Side-chain recognition in a minibinder designed against YhbY

YhbY is an RNA-binding protein involved in ribosome assembly, and the target here is a version from Gammaproteobacteria. The site is a largely helical surface where acidic side chains lie among alanines, a methionine and a tryptophan.

Target sequence: MLSNPQVRHLRSLAHHLDAMLQTGDKGLTEAVQKEISIALSAHELIKVKLNAERDERAAMTDEIVAWQQCELVQSIGKTIVLYKHNSKAPKITLPKA

Starting binder, 90 residues: MKEELKKEGEEILKKYLKVSKDYSERRKKYIERSFKRGLEEAFKEGKPKHLEVLINIMIQKLKNAKGEEKKEVSKRLKEYLKFFEKVMYQ

Modelled complex:
């Protein structure tokens, strides 16, 4: 569980990111979930564009967080920011809780 | 694949969506489509992950639920877990 200082830190880092992935016509396929998993493992912090309407994006976000077992850091428009610690290859140093 | 088991899962989902008053109709429709994809993957390809994801979603909703909603969500989660067990041991 991320603390408030940790979330603020991640949001600051994410401000400079471009969306690394986006959903296509088929939505959240297993292939898309694999791409998200690979990106989270490589970068720990990623931006994903959800090409859907607001209510569908909410459901997609729940599905991604549950599938990936990651943290939702931020949701702005059609973009979500996801964080998952990679203990084997850490990329981001979080501030103290 | 057993058509009766697929119908069982669909009915449990309908009941869960009825008690989930914070879900819009568009959100409910998306969840139904995702679940239908999950059924096809589980029964045709042996890939139950989409069905398993709903367990985690229900658990998160249960943690945030209060009063009568908590009882209803808990009941639907218990039914869904029994359904999921049947899918895994087909």
């Amino acid at each position: 569980m991320l603390s408030n200082p940790q979330v603020r830190h991640l949001r600051s880092l994410a401000h400079h990111l471009d969306a690394m992935l986006q959903t296509g016509d088929k939505g959240l396929t297993e292939a898309v979930q694999k791409e998200i998993s690979i990106a989270l493992s490589a970068h720990e912090l990623i931006k994903v564009k959800l090409n859907a309407e607001r209510d569908e994006r909410a459901a997609m976000t729940d599905e991604i967080v549950a599938w990936q077992q990651c943290e939702l850091v931020q949701s702005i428009g059609k973009t979500i920011v996801l964080y998952k610690h990679n203990s084997k290859a850490p990329k981001i140093t979080l501030p103290k809780a | 694949m057993k058509e009766e088991l697929k119908k069982e899962g669909e009915e449990i989902l309908k009941k869960y969506l009825k008690v989930s008053k914070d879900y819009s109709e568009r959100r409910k429709k998306y969840i139904e489509r995702s679940f239908k994809r999950g059924l096809e993957e589980a029964f045709k390809e042996g890939k139950p992950k989409h069905l398993e994801v709903l367990i985690n979603i229900m658990i998160q909703k249960l943690k945030n639920a209060k009063g009568e909603e908590k009882k209803e969500v808990s009941k639907r989660l218990k039914e869904y877990l029994k359904f999921f067990e049947k899918v895994m041991y087909q």

Every structure and effect on binding described here is computed by a prediction model, not measured.

In the starting design, binder helix 2 lies along the target from Asp55 to Glu63, while helix 3 covers Asp62 to Trp67. Each mutant is made from, and compared with, the best design so far, called the incumbent. Substitutions are always in the binder.

The first mutant combines K49T and E72K. Lys49, in helix 3, rests against target Trp67, while Glu72, in helix 4, has no steady contact. Predicted binding is greatly reduced, and the binder can no longer be placed reliably. Threonine may be too short to cover the indole ring, but the two substitutions cannot be separated.

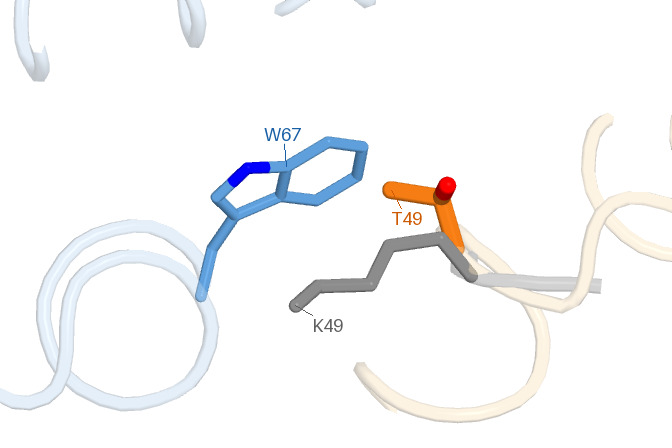
K49T, laid onto the earlier pose beside target Trp67, with the old side chain gray, the new one orange and the target blue. Only one of the repeated predictions is pictured each time, with dashes for its possible hydrogen bonds; the text counts only contacts that most of the models share.

V53F enlarges a helix 3 valine that sits against target Glu63 and Trp67. The substitution is predicted to be very harmful. No dependable arrangement emerges, perhaps because a phenyl ring does not fit where the valine lies.

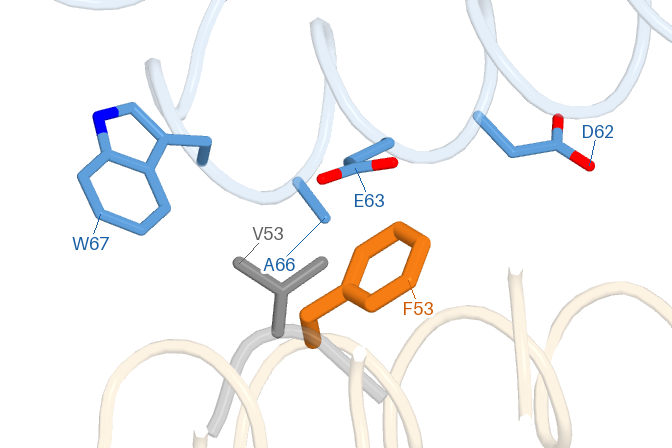
V53F with target Asp62, Glu63, Ala66 and Trp67.

Q60N shortens a helix 3 glutamine that has no lasting contact with the target. Predicted binding is improved, and this mutant becomes the incumbent. Asn60 only grazes target Val65. Elsewhere, binder Tyr30 loses its hydrogen bond to target Glu63, and target Glu30 loses both a salt bridge to binder Lys47 and a close approach by binder Glu41. Relief of that like-charge pairing may help, but the contacts give no clear explanation.

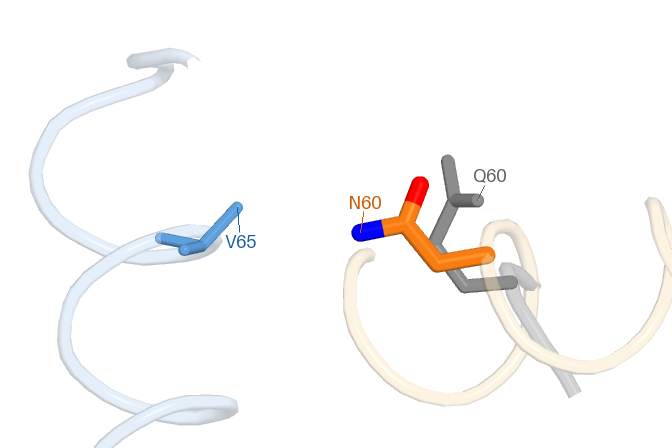
Q60N with target Val65.

K49F puts an aromatic ring in place of the lysine lying on target Trp67. It is predicted to diminish binding sharply. The complex becomes uncertain, which suggests that a ring cannot stand in for lysine's flexible chain and positive charge.

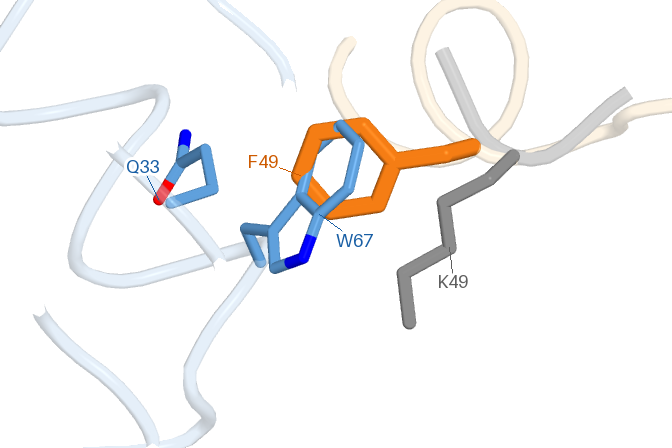
K49F, laid onto the earlier pose, with target Gln33 and Trp67.

N56Q and I57F together enlarge neighbors in helix 3, where Asn56 touches target Ala66 and Ile57 lies by Asp62 and Glu63. Predicted binding is much reduced, with no trustworthy placement of the binder. Crowding between the helices is plausible, though either substitution could be responsible.

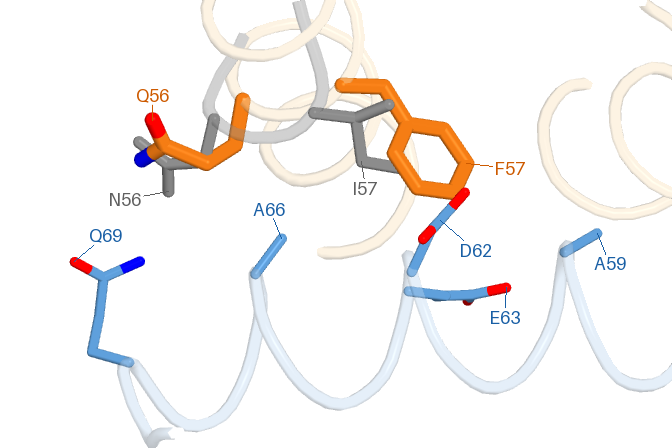
N56Q and I57F with target Ala59, Asp62, Glu63, Ala66 and Gln69.

S34R replaces a helix 2 serine that hydrogen-bonds to target Glu63. The change is predicted to boost binding greatly and is carried forward. Arg34 forms a salt bridge with Glu63 and a hydrogen bond to the backbone of target Leu28. Its length and charge probably let it tie the acidic helix and a nearby loop to the binder at once.

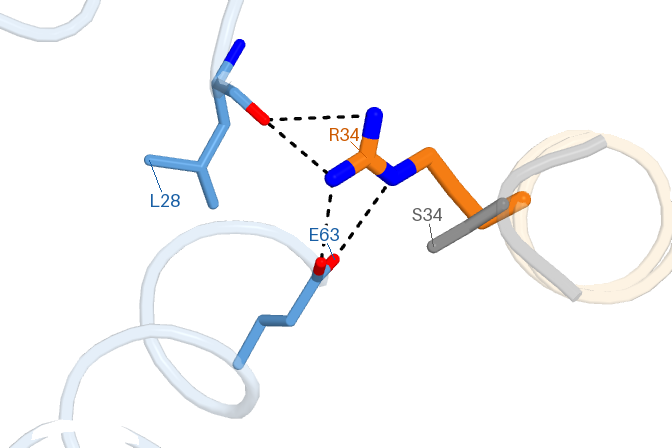
S34R with target Leu28 and Glu63.

K49F is now made with Arg34 present, again removing the lysine from target Trp67. Predicted binding is greatly reduced. Phe49 touches target Thr29, Glu30, Gln33 and Trp67, and other contacts appear, but binder Ser24, His50 and Ile57 lose their hold on target Asp55, Trp67 and Asp62, respectively. The ring seems to gain local packing at the expense of the wider interface.

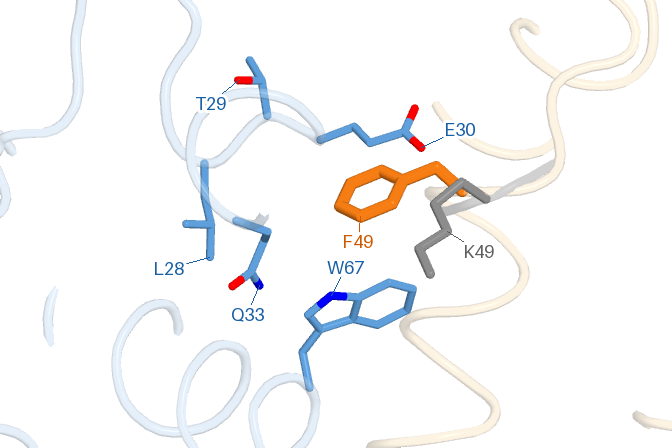
K49F, with the old binder laid onto the new pose, beside target Leu28, Thr29, Glu30, Gln33 and Trp67.

R27W alters a helix 2 arginine that leans on target Ala58 and forms a salt bridge with Asp62. This is predicted to be very harmful. The binder finds no convincing position, probably because tryptophan adds rigid bulk and cannot supply the charge pair.

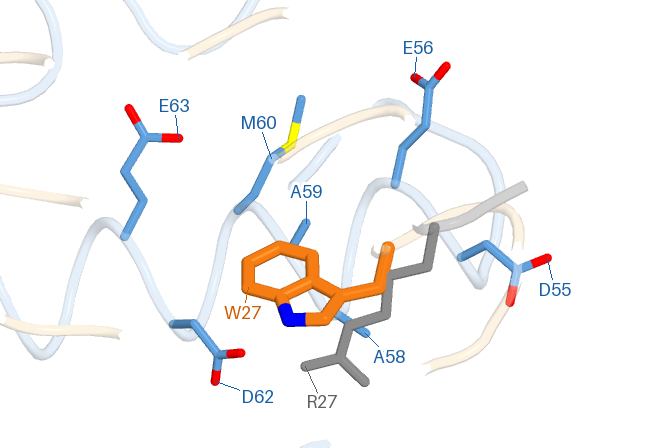
R27W, laid onto the earlier pose, with target residues including Asp55, Ala58 and Asp62.

H50M and R76V come together. His50, in helix 3, contacts target Trp67, whereas Arg76, in helix 4, has no steady partner on the target. The pair is predicted to be helpful, and both join the incumbent. Met50 lies against Glu63 as well as Trp67, while Val76 makes no lasting contact. A pliable methionine may fill this space better, although its contribution is not isolated.

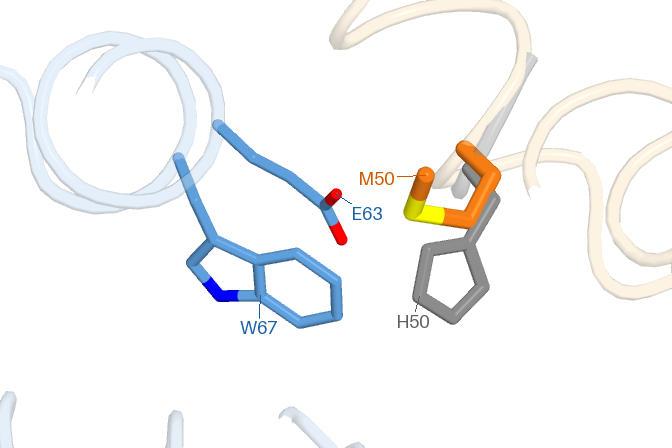
H50M with target Glu63 and Trp67.

R27F and K47Y replace the arginine paired with target Asp62 and a loop lysine that just brushes target Glu30. Together they are predicted to diminish binding severely, leaving the complex ill defined. Loss of the Arg27 salt bridge would account for both this mutant and R27W, but Tyr47 may contribute.

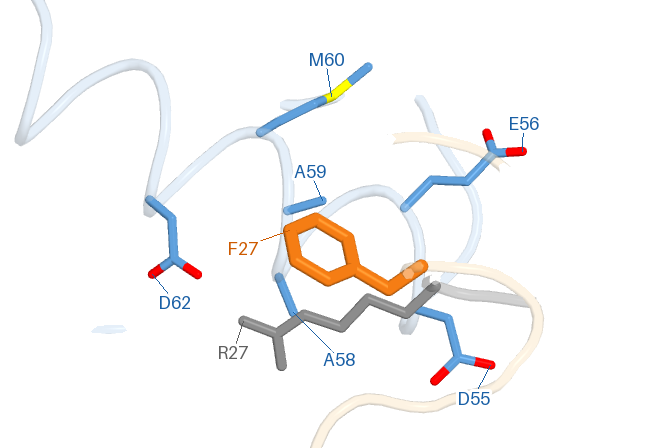
R27F, laid onto the earlier pose, with target residues including Asp55, Ala58 and Asp62.

S20K adds a positive charge at a loop position with no stable target contact. Predicted binding is essentially unchanged, and the incumbent stays. Lys20 also finds no partner, and a new salt bridge between binder Lys61 and target Asp62 brings no evident benefit.

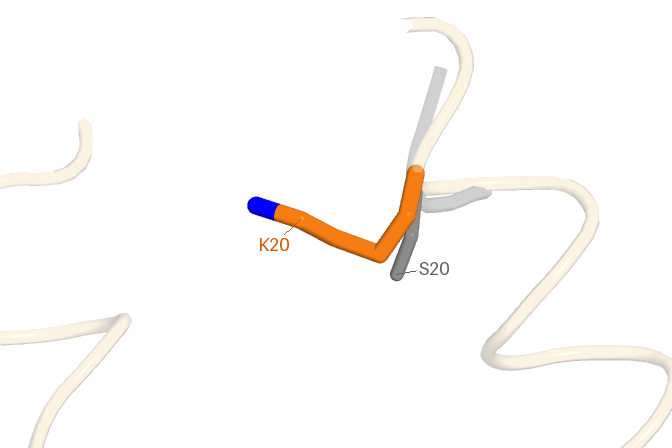
S20K, with no target residue near enough to be drawn.

N56L exchanges the asparagine on target Ala66 for a nonpolar residue of similar size. Predicted binding is reduced. Leu56 still meets Ala66, and binder Lys47 regains its salt bridge with target Glu30, so the contacts do not explain the decline.

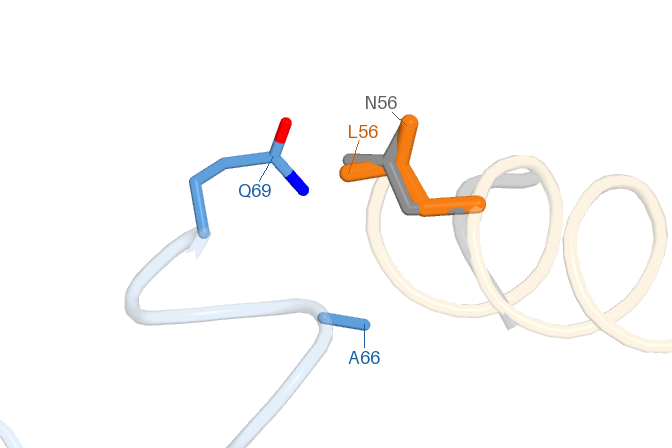
N56L with target Ala66 and Gln69.

N60W places a large ring where asparagine lightly touches target Val65 and Ala66. The substitution is predicted to be very harmful. Trp60 makes no steady contact, while binder Ile31 parts from target Ala59 and binder Met50 from target Trp67. Since asparagine also outperforms glutamine, a short side chain here may let the helices seat properly.

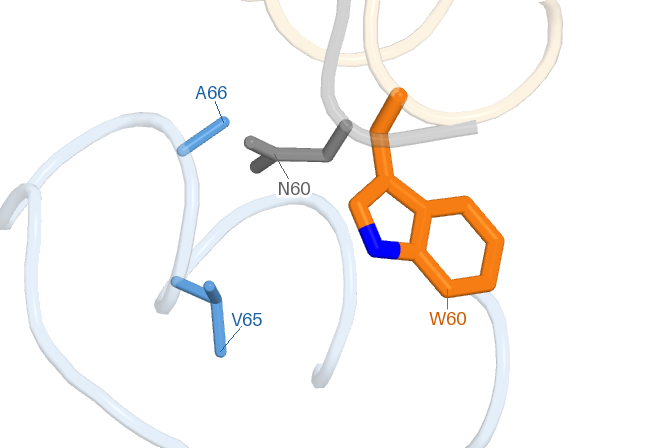
N60W with target Val65 and Ala66.

R26F changes a helix 2 arginine lying against target Glu53 and Asp55. Predicted binding is sharply reduced. Phe26 touches Asp55 and Glu56, but binder Arg33 loses its salt bridge to target Glu56, and binder Tyr30 and Ile31 separate from target Met60 and Ala59. A nonpolar ring probably suits this acidic patch poorly and shifts the helix.

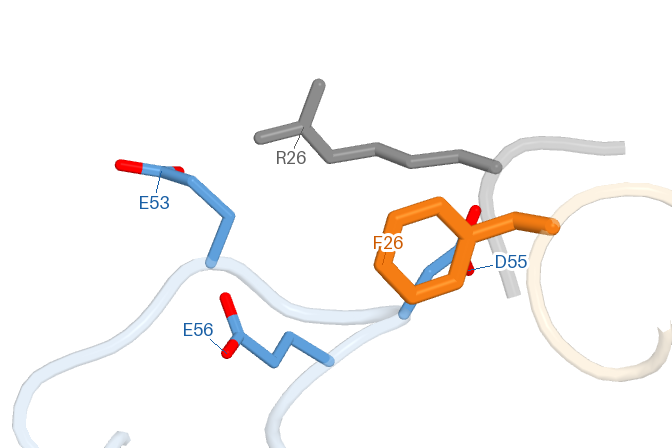
R26F with target Glu53, Asp55 and Glu56.

Y30H is paired with K63L. Binder Tyr30 spreads across target Glu56, Ala59 and Met60, while binder Lys63, in helix 3, has no regular contact. The combination is predicted to diminish binding greatly. His30 no longer reaches Met60, Leu63 remains unengaged, and binder Ile31, Arg33 and Met50 lose their links to target Ala59, Glu56 and Trp67. The smaller ring is the likelier cause, though it is not tested alone.

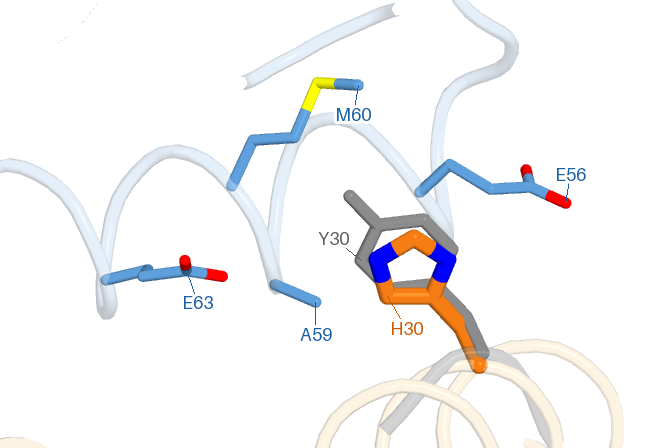
Y30H with target Glu56, Ala59, Met60 and Glu63.

R26K substitutes lysine for the arginine beside target Glu53 and Asp55. It is predicted to be harmless, but offers no gain and is not kept. Lys26 retains only the Asp55 contact. Set beside R26F, this suggests that a flexible, positive side chain matters more than the guanidinium group itself.

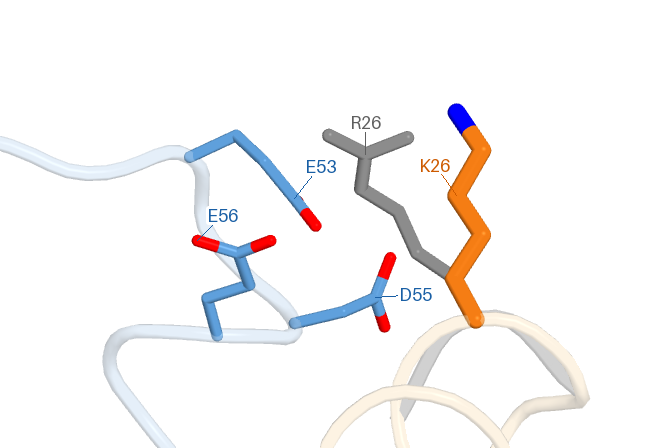
R26K with target Glu53, Asp55 and Glu56.

I57P replaces the helix 3 isoleucine resting on target Asp62. Predicted binding is greatly reduced, and no reliable complex results. Proline lacks the backbone amide hydrogen used within a helix, so it probably distorts helix 3 as well as removing the isoleucine's packing.

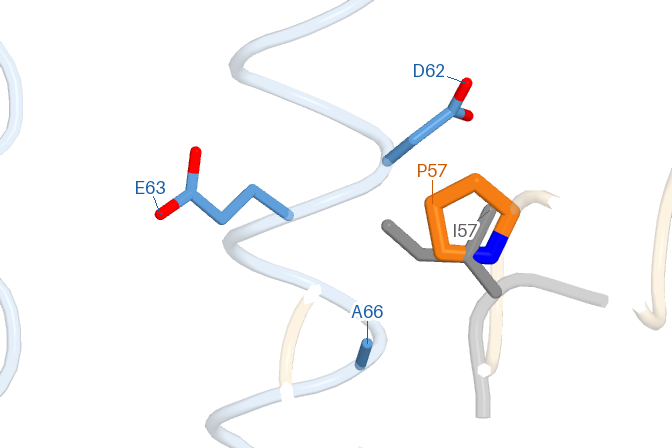
I57P with target Asp62, Glu63 and Ala66.

The best design overall carries S34R, H50M, Q60N and R76V. Its interface is modelled with confidence, and its predicted binding is much improved over the start.

Final sequence: MKEELKKEGEEILKKYLKVSKDYSERRKKYIERRFKRGLEEAFKEGKPKMLEVLINIMINKLKNAKGEEKKEVSKVLKEYLKFFEKVMYQ

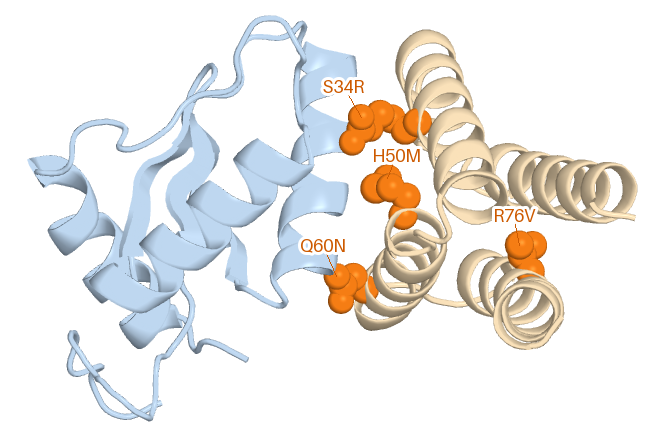
The final complex, with the target pale blue, the binder pale orange and the substituted side chains as orange spheres.

Against this target, the predictions favor a helix 2 that meets acidic residues with long, positive side chains. Binder Arg27, Arg33 and Arg34 pair with target Asp62, Glu56 and Glu63, with Arg34 also reaching the target's Leu28 backbone, and either arginine or lysine serves at position 26. Binder Tyr30 and Ile31 cover the nonpolar patch around target Ala59, and binder Ser24 hydrogen-bonds to target Asp55.

On helix 3, they favor Lys49, Met50 and Val53 around target Trp67, Ile57 against target Asp62, and compact asparagines at binder positions 56 and 60. They disfavor aromatic replacements for the positive residues at 26, 27 and 49, bulky rings at 53 and 60, leucine at 56 and proline at 57.